# Editing a minibinder against an Ascaridoidea galectin

The target was a galectin from Ascaridoidea.

Target sequence: MPVTFEHERYNLSVPFTSSMHGLQDGQRVRIVGLPNADASHFTVNLRRGDNINFHFNPRFNQGCVVMNNREYGEWQAEEYINSVPFTPGKLFTLDLVCCCGSIEIHVDGHAVGKFAIRGDLNNVDGVEVEGDVHVHSLHYNI

Starting binder: MEEVKKLLKKMSEEEYDELFVELLRLEAKYLGPSSSSKSLEERIANQQEVFKSMSFEEQRRYLVAIIEQTLIWAKQ

The two are predicted to dock like this:
Amino acid sequence: MPVTFEHERYNLSVPFTSSMHGLQDGQRVRIVGLPNADASHFTVNLRRGDNINFHFNPRFNQGCVVMNNREYGEWQAEEYINSVPFTPGKLFTLDLVCCCGSIEIHVDGHAVGKFAIRGDLNNVDGVEVEGDVHVHSLHYNI
Amino acid sequence: MEEVKKLLKKMSEEEYDELFVELLRLEAKYLGPSSSSKSLEERIANQQEVFKSMSFEEQRRYLVAIIEQTLIWAKQ
Repeated sequence: MPVTFEHERYNLSVPFTSSMHGLQDGQRVRIVGLPNADASHFTVNLRRGDNINFHFNPRFNQGCVVMNNREYGEWQAEEYINSVPFTPGKLFTLDLVCCCGSIEIHVDGHAVGKFAIRGDLNNVDGVEVEGDVHVHSLHYNI
Repeated sequence: MEEVKKLLKKMSEEEYDELFVELLRLEAKYLGPSSSSKSLEERIANQQEVFKSMSFEEQRRYLVAIIEQTLIWAKQ
């Protein structure tokens, strides 16, 4: 799969925020991660300052993934994937692919969901990871 | 994977470190090229620091996880 990344980060201690310079159509954030053996949930956020343009929250304890955005301190309407496409104790490759006004979510090369962006991704300035996950590596275009 | 787990239980910490390095070199073939100026050796050295901080049991579980993910990448 020939994807070129401009930025790679490794040995990241969760929780972290890594700086980025927006995300355009065709670009992606790739996280190779390992949920803890007893993981209950983890979160990946694409941030713009105090706003969260895309919130991605796999919840092992609830059997779903919650997605949302947060603007000016307020969470908006939740969207769901009705299963958890990650297994505690097993590495995964997660791609958050910017395409046509949406984030397409791929896990291990399989599309598992989609989130229509309610703002834009051009001014995303950070990718944040929190919760019960180890990050093996982080990759992004910009 | 049960045979890999059995073999790992017979290996020393030095052999775990060597295997981890080789798995990272192989990983570079599947995760795609980077336009970053950092060398593969710098990336391996930084990831080795994290690996060496793990207990022997954690290292074994991590190696199993990396091998499994590498097989997934290889099938794509």

All structures and binding outcomes here were computed, not measured.

## 1. Positions 24 and 38

The first design changed the binder's L to N at position 24 and K to R at position 38. L24, in helix 2, had grazed target H136, while the loop residue K38 had no stable contact. The changes were predicted to hurt binding badly, so the starting binder remained the incumbent, the best design so far.

Neither new residue held a contact. Binder R43 gained a hydrogen bond to target Y10, but binder S35 lost its backbone hydrogen bond to target F5. Replacing a helix-friendly leucine with asparagine may have disturbed the binder's packing, though neither edit was tested alone.

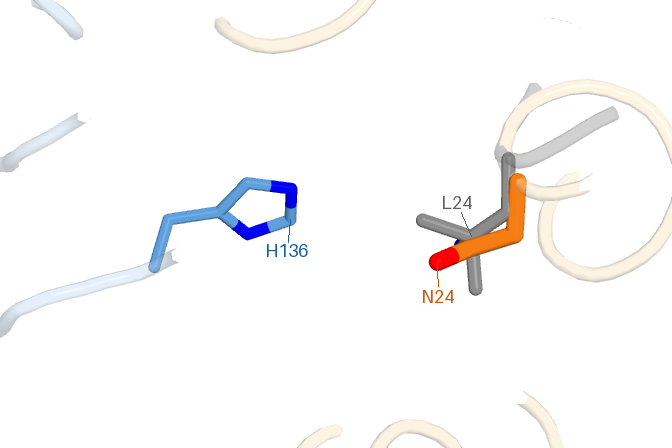
L to N at position 24 near target H136, with the old side chain gray, the new one orange and the target residue blue. Throughout, dashed lines are the polar contacts of just the one model drawn; the text follows the consensus of the predictions, so the two can differ.

## 2. Position 68

The edit was E to T at position 68, in helix 4, where the glutamate had brushed target K90. Carrying it, the design was expected to bind far more weakly than the incumbent.

It could not be placed reliably on the target. Threonine may have removed a charge attraction to K90, or its branched side chain may have destabilized the helix.

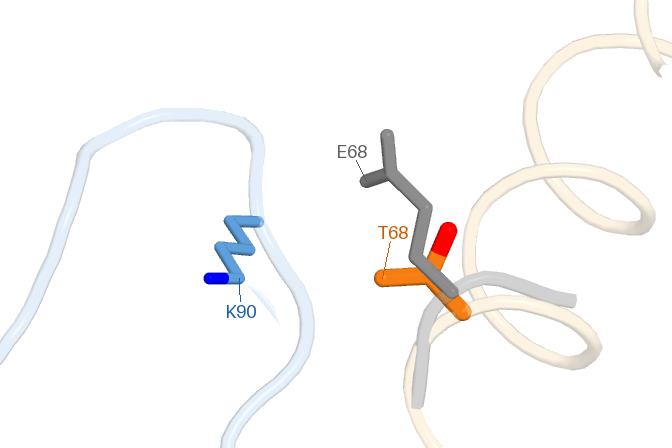
E to T at position 68, beside target K90.

## 3. Position 45

Next came A to E at position 45, a helix 3 site without a lasting target contact. Placed in the incumbent, this edit left predicted binding about where it was, and it was not kept.

The glutamate found no partner either. It probably faced solvent, where a charge is easily accommodated.

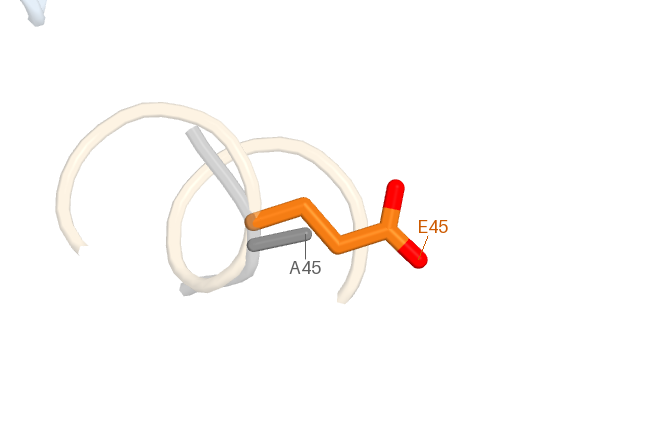
A to E at position 45, with no target residue near enough to draw.

## 4. Positions 43 and 66

This design paired R to F at position 43 with I to Q at position 66. R43, in helix 3, had formed a salt bridge with target E8 and rested against target Y10. I66, in helix 4, had lain against target L91 and H136. The modelled binding was far looser than the incumbent's.

No dependable binding arrangement emerged. Phenylalanine cannot form a salt bridge, and glutamine put a polar group into a hydrophobic contact, so either edit could have been responsible.

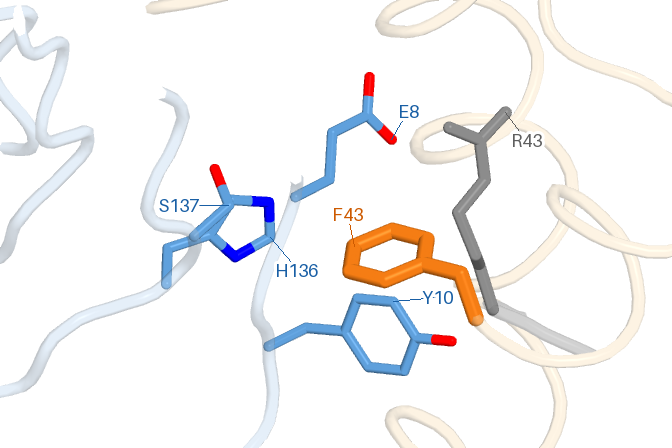
R to F at position 43, overlaid on the earlier pose, with target E8, Y10, H136 and S137.

## 5. Position 69

Consider Q to E at position 69, in helix 4. The glutamine had touched target L91 and F92 and hydrogen-bonded to target T93 and D108. Relative to the incumbent, predicted affinity was sharply lowered.

The binder's placement became uncertain. Glutamate has nearly the shape of glutamine, but it carries a negative charge and lacks the amide's hydrogen-bond donor. That probably suited neither the acidic D108 nor the hydrophobic L91.

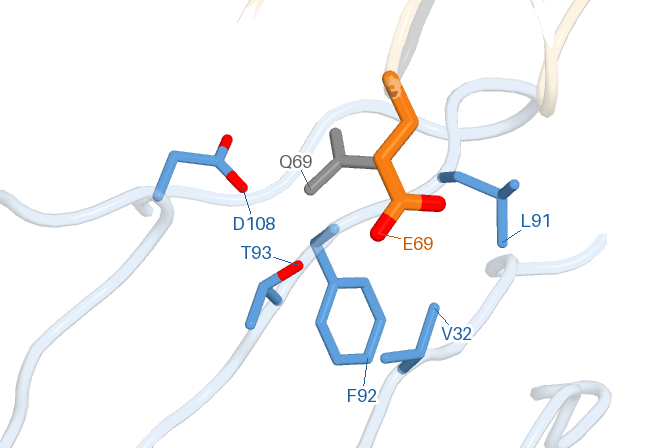
Q to E at position 69, overlaid on the earlier pose, with target L91, F92, T93 and D108.

## 6. Positions 30 and 69

Here Y to L at position 30 accompanied Q to Y at position 69. Y30, in helix 2, had no persistent target contact, whereas Q69 had met target L91, F92, T93 and D108. The changes were computed to harm binding severely.

The model gave no trustworthy contacts. A tyrosine ring may have been too bulky at position 69, although losing Y30 could also have affected the binder's own fold.

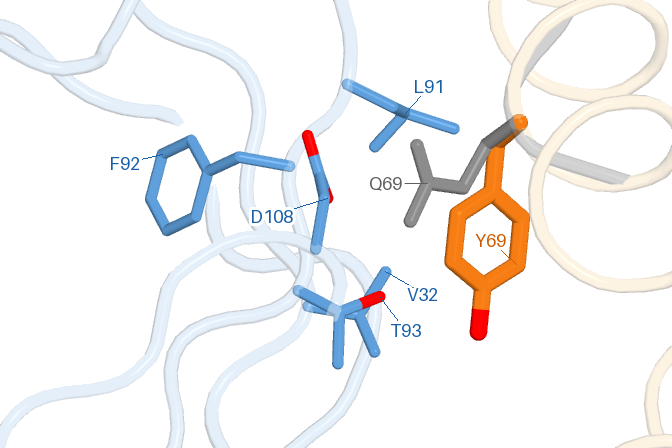
Q to Y at position 69, overlaid on the earlier pose, with target L91, F92, T93 and D108.

## 7. Positions 43 and 73

The edits were R to L at position 43 and W to Y at position 73. R43 had engaged target E8 and Y10, and W73, in helix 4, had leaned on target V32 and hydrogen-bonded to target T93. With both edits, the design was predicted to be a much weaker binder than the incumbent.

Its position on the target was unresolved. Leucine removed the charge facing E8, and the smaller tyrosine may not have reproduced tryptophan's reach. Their effects could not be separated.

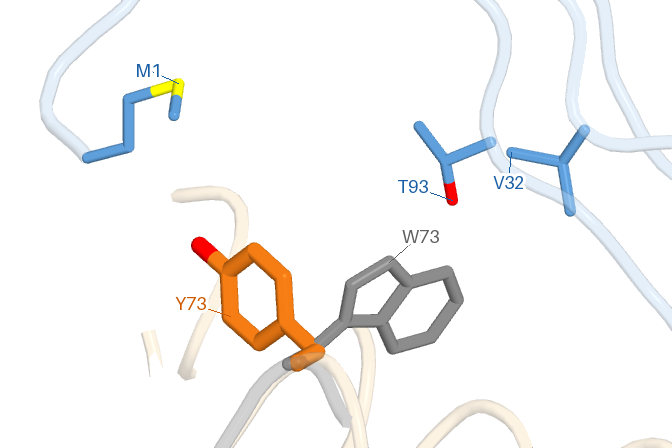
W to Y at position 73, overlaid on the earlier pose, with target M1, V32 and T93.

## 8. Positions 47 and 69

This design combined Q to A at position 47 with Q to D at position 69. Q47, in helix 3, had touched target Y10 and hydrogen-bonded to the backbone of target H136. Q69 had contacted target L91, F92, T93 and D108. Introduced into the incumbent, the pair shifted predicted binding very unfavorably.

No convincing complex formed in the model. Alanine's side chain cannot hydrogen-bond, and aspartate may have repeated the charge problem suspected in design 5.

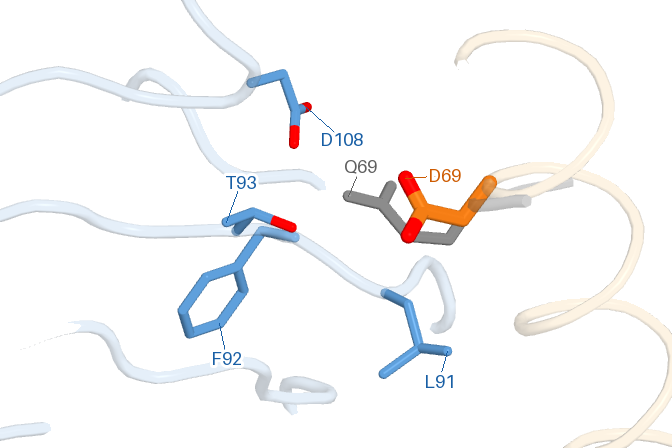
Q to D at position 69, overlaid on the earlier pose, with target L91, F92, T93 and D108.

## 9. Positions 24 and 31

Both edits lay in helix 2: L to F at position 24 and L to V at position 31. L24 had skimmed target H136, and L31 had sat against target H139. Binding was expected to be much looser than the incumbent's.

The interface could not be modelled with confidence. A larger ring might have crowded position 24, or the shorter valine might have weakened the H139 contact.

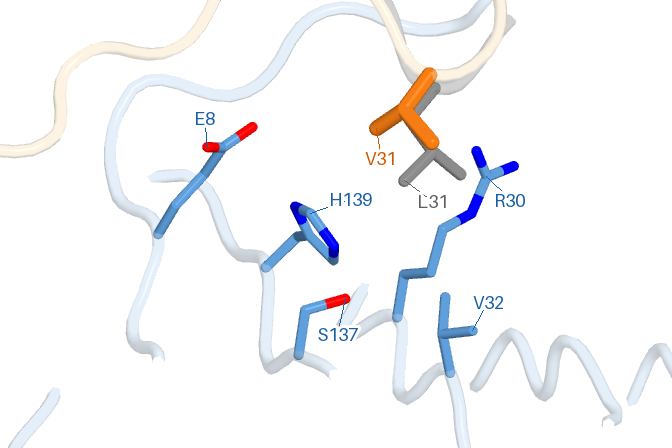
L to V at position 31, with target E8, R30, V32, S137 and H139.

## 10. Positions 35 and 66

Take S to N at position 35 together with I to L at position 66. The loop residue S35 had shared a backbone hydrogen bond with target F5, and I66 had contacted target L91 and H136. Predicted affinity rose, and this design became the incumbent.

N35 kept the backbone bond, added packing against target T4 and E6, and hydrogen-bonded to E6. L66 retained the isoleucine's partners. The new contacts suggested that the longer polar side chain at position 35 helped, but a contribution from leucine could not be excluded.

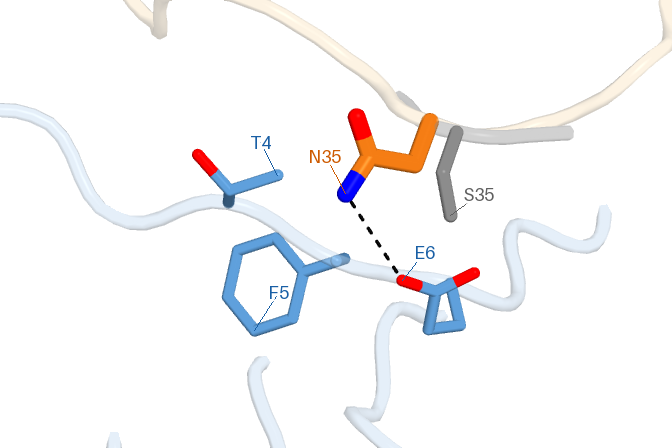
S to N at position 35, with target T4, F5 and E6.

## 11. Positions 27 and 35

The next edits were E to D at position 27 and N to L at position 35. E27, in helix 2, had hydrogen-bonded to target H136, and N35 had engaged target T4, F5 and E6. The changes hurt predicted binding greatly.

D27 held no contact, and L35 only rested on E6. Binder S34 gained packing against target E8, while binder Q47 lost a hydrogen bond to H136. Aspartate was probably too short to reach, and leucine lacked asparagine's hydrogen-bonding amide. Either loss could have mattered.

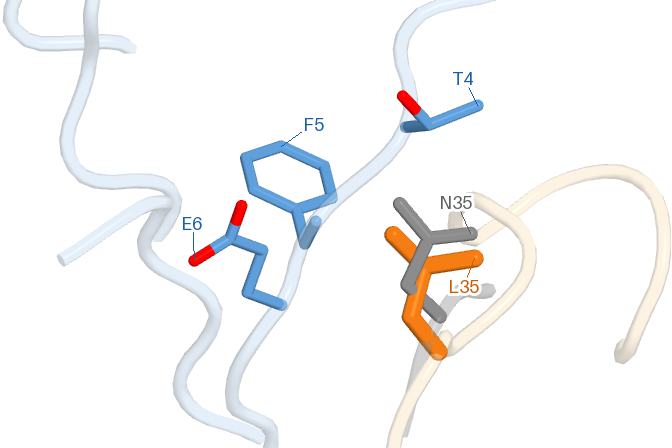
N to L at position 35, with target T4, F5 and E6.

## 12. Position 31

L to V at position 31 was now made alone. In this incumbent, L31 had only brushed target V3 and R30. Carrying valine, the design was expected to bind about as well as the incumbent, and it was not retained.

V31 lightly touched target P2, V3, R30 and H139. Binder S34 gained packing against target E8, and binder R43 a hydrogen bond to target Y10. The tolerance for valine cast suspicion on F24 in design 9, although the background sequence had since changed.

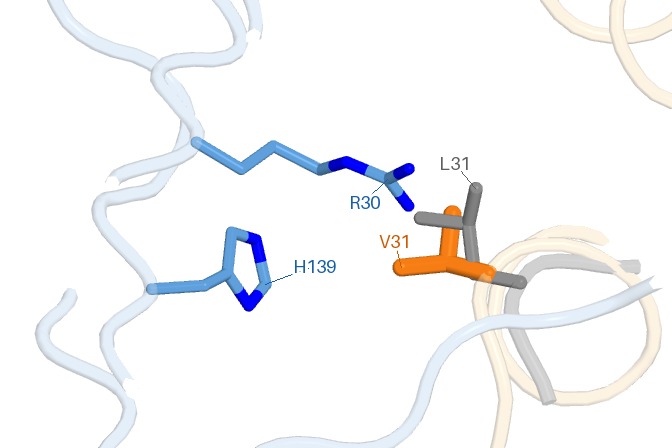
L to V at position 31, with target R30 and H139.

## 13. Positions 62 and 65

Helix 4 received Y to F at position 62 and A to R at position 65. Y62 had lain against target L34 and H134 and hydrogen-bonded to target H134 and H136. A65 had touched target L91. Placed in the incumbent, the edits moved computed binding steeply downward.

No reliable pose was found. Phenylalanine lacks tyrosine's hydrogen-bonding hydroxyl, and arginine brought bulk and charge to a hydrophobic contact. Both were plausible causes.

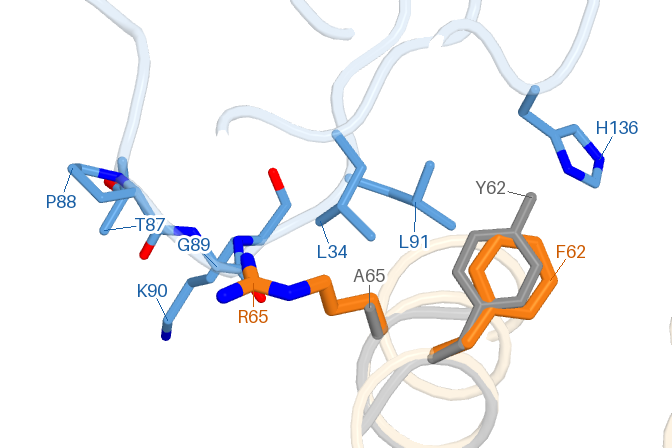
Y to F at position 62 and A to R at position 65, overlaid on the earlier pose, with target residues including L34, K90, L91 and H136.

## 14. Positions 46 and 50

Helix 3 received N to I at position 46 and V to G at position 50. N46 had grazed target Y10 and N11, and V50 had pressed against N11. The modelled binding was tighter than the incumbent's, and both edits were carried forward.

I46 packed against Y10 and made a backbone hydrogen bond to N11, which G50 only skimmed. Binder M54, R61 and A65 gained contacts with target H134, A37 and L34, respectively. Binder N35 lost its backbone bond to target F5 and its packing against target E6, and binder Q47 lost a hydrogen bond to target H136.

Isoleucine probably suited the aromatic ring, while glycine may have let the binder settle differently. Neither was tested separately.

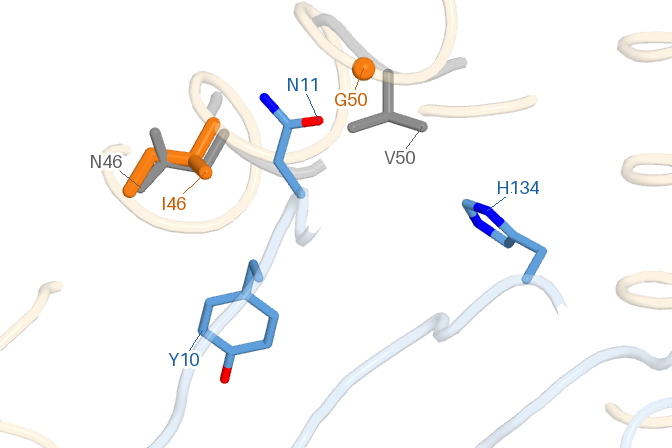
N to I at position 46 and V to G at position 50, with target Y10, N11 and H134.

## 15. Positions 65 and 69

Consider A to L at position 65 with Q to W at position 69. In the incumbent, A65 had rested on target L34 and Q69 on target L91. Predicted affinity fell far below the incumbent's.

The design had no well-defined placement. Both edits added bulk, which may have pushed helix 4 off a close-fitting surface despite its hydrophobic character.

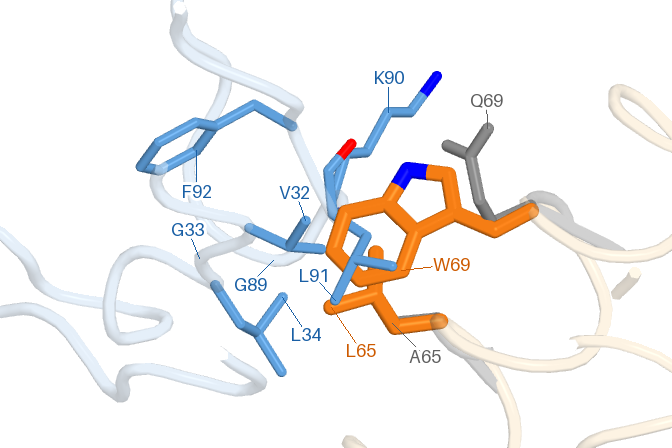
A to L at position 65 and Q to W at position 69, overlaid on the earlier pose, with target residues including V32, L34, L91 and F92.

## 16. Position 43

The edit was R to K at position 43, where the arginine by now only packed against target Y10. The change was predicted to be roughly neutral for binding, and the incumbent stayed.

K43 kept that packing and formed a salt bridge with target E8. However, binder Q47 lost its bond to the backbone of target H136, and binder M54 lost contact with target H134. The gain and losses may have cancelled.

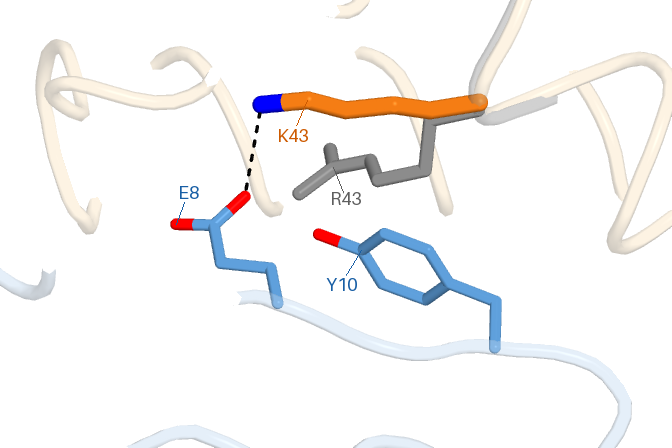
R to K at position 43, with target E8 and Y10.

## 17. Position 38

This design changed K to M at position 38, a loop site with no stable target contact. Carrying methionine, it was predicted to bind more strongly than the incumbent, which it replaced.

M38 packed against target Y10. The edit stood alone, so it accounted for the gain, probably because a flexible, uncharged side chain could settle against the aromatic ring.

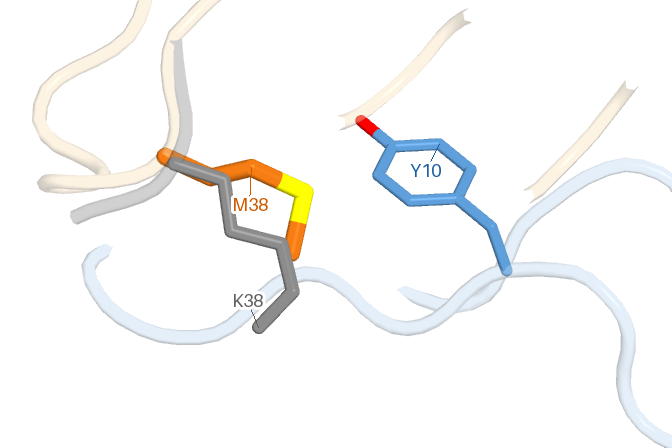
K to M at position 38, with target Y10.

## What the predictions favor

Design 17 was the best overall, with a confidently modelled interface and far better predicted binding than the start. It carried S to N at position 35, K to M at position 38, N to I at position 46, V to G at position 50 and I to L at position 66.

Final binder: MEEVKKLLKKMSEEEYDELFVELLRLEAKYLGPSNSSMSLEERIAIQQEGFKSMSFEEQRRYLVALIEQTLIWAKQ

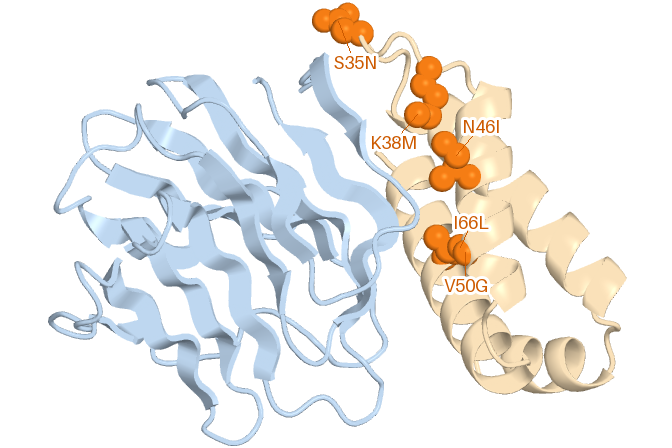
The whole final complex, with the target pale blue, the binder pale orange and side chains that differ from the start as orange spheres.

The predictions favor surrounding target Y10 with hydrophobic side chains at binder positions 38 and 46, alongside Q47 and a long, positive R or K at position 43. They also favor hydrogen-bonding groups with enough reach: binder E27, Q47 and Y62 for target H136, Y62 again for target H134, and N35 for target T4.

Against target L34 and L91, they favor a closely fitting helix 4, with a small residue at position 65, an aliphatic one at 66 and glutamine at 69. Binder positions 31 and 45 appear more forgiving.

The clearest things to avoid are a negative charge at position 69 and threonine in place of E68. Bulk at 65 or 69, a polar residue at 66, a nonpolar one at 43, shortening E27 and replacing L24 also look unfavorable, though that evidence came only from paired edits.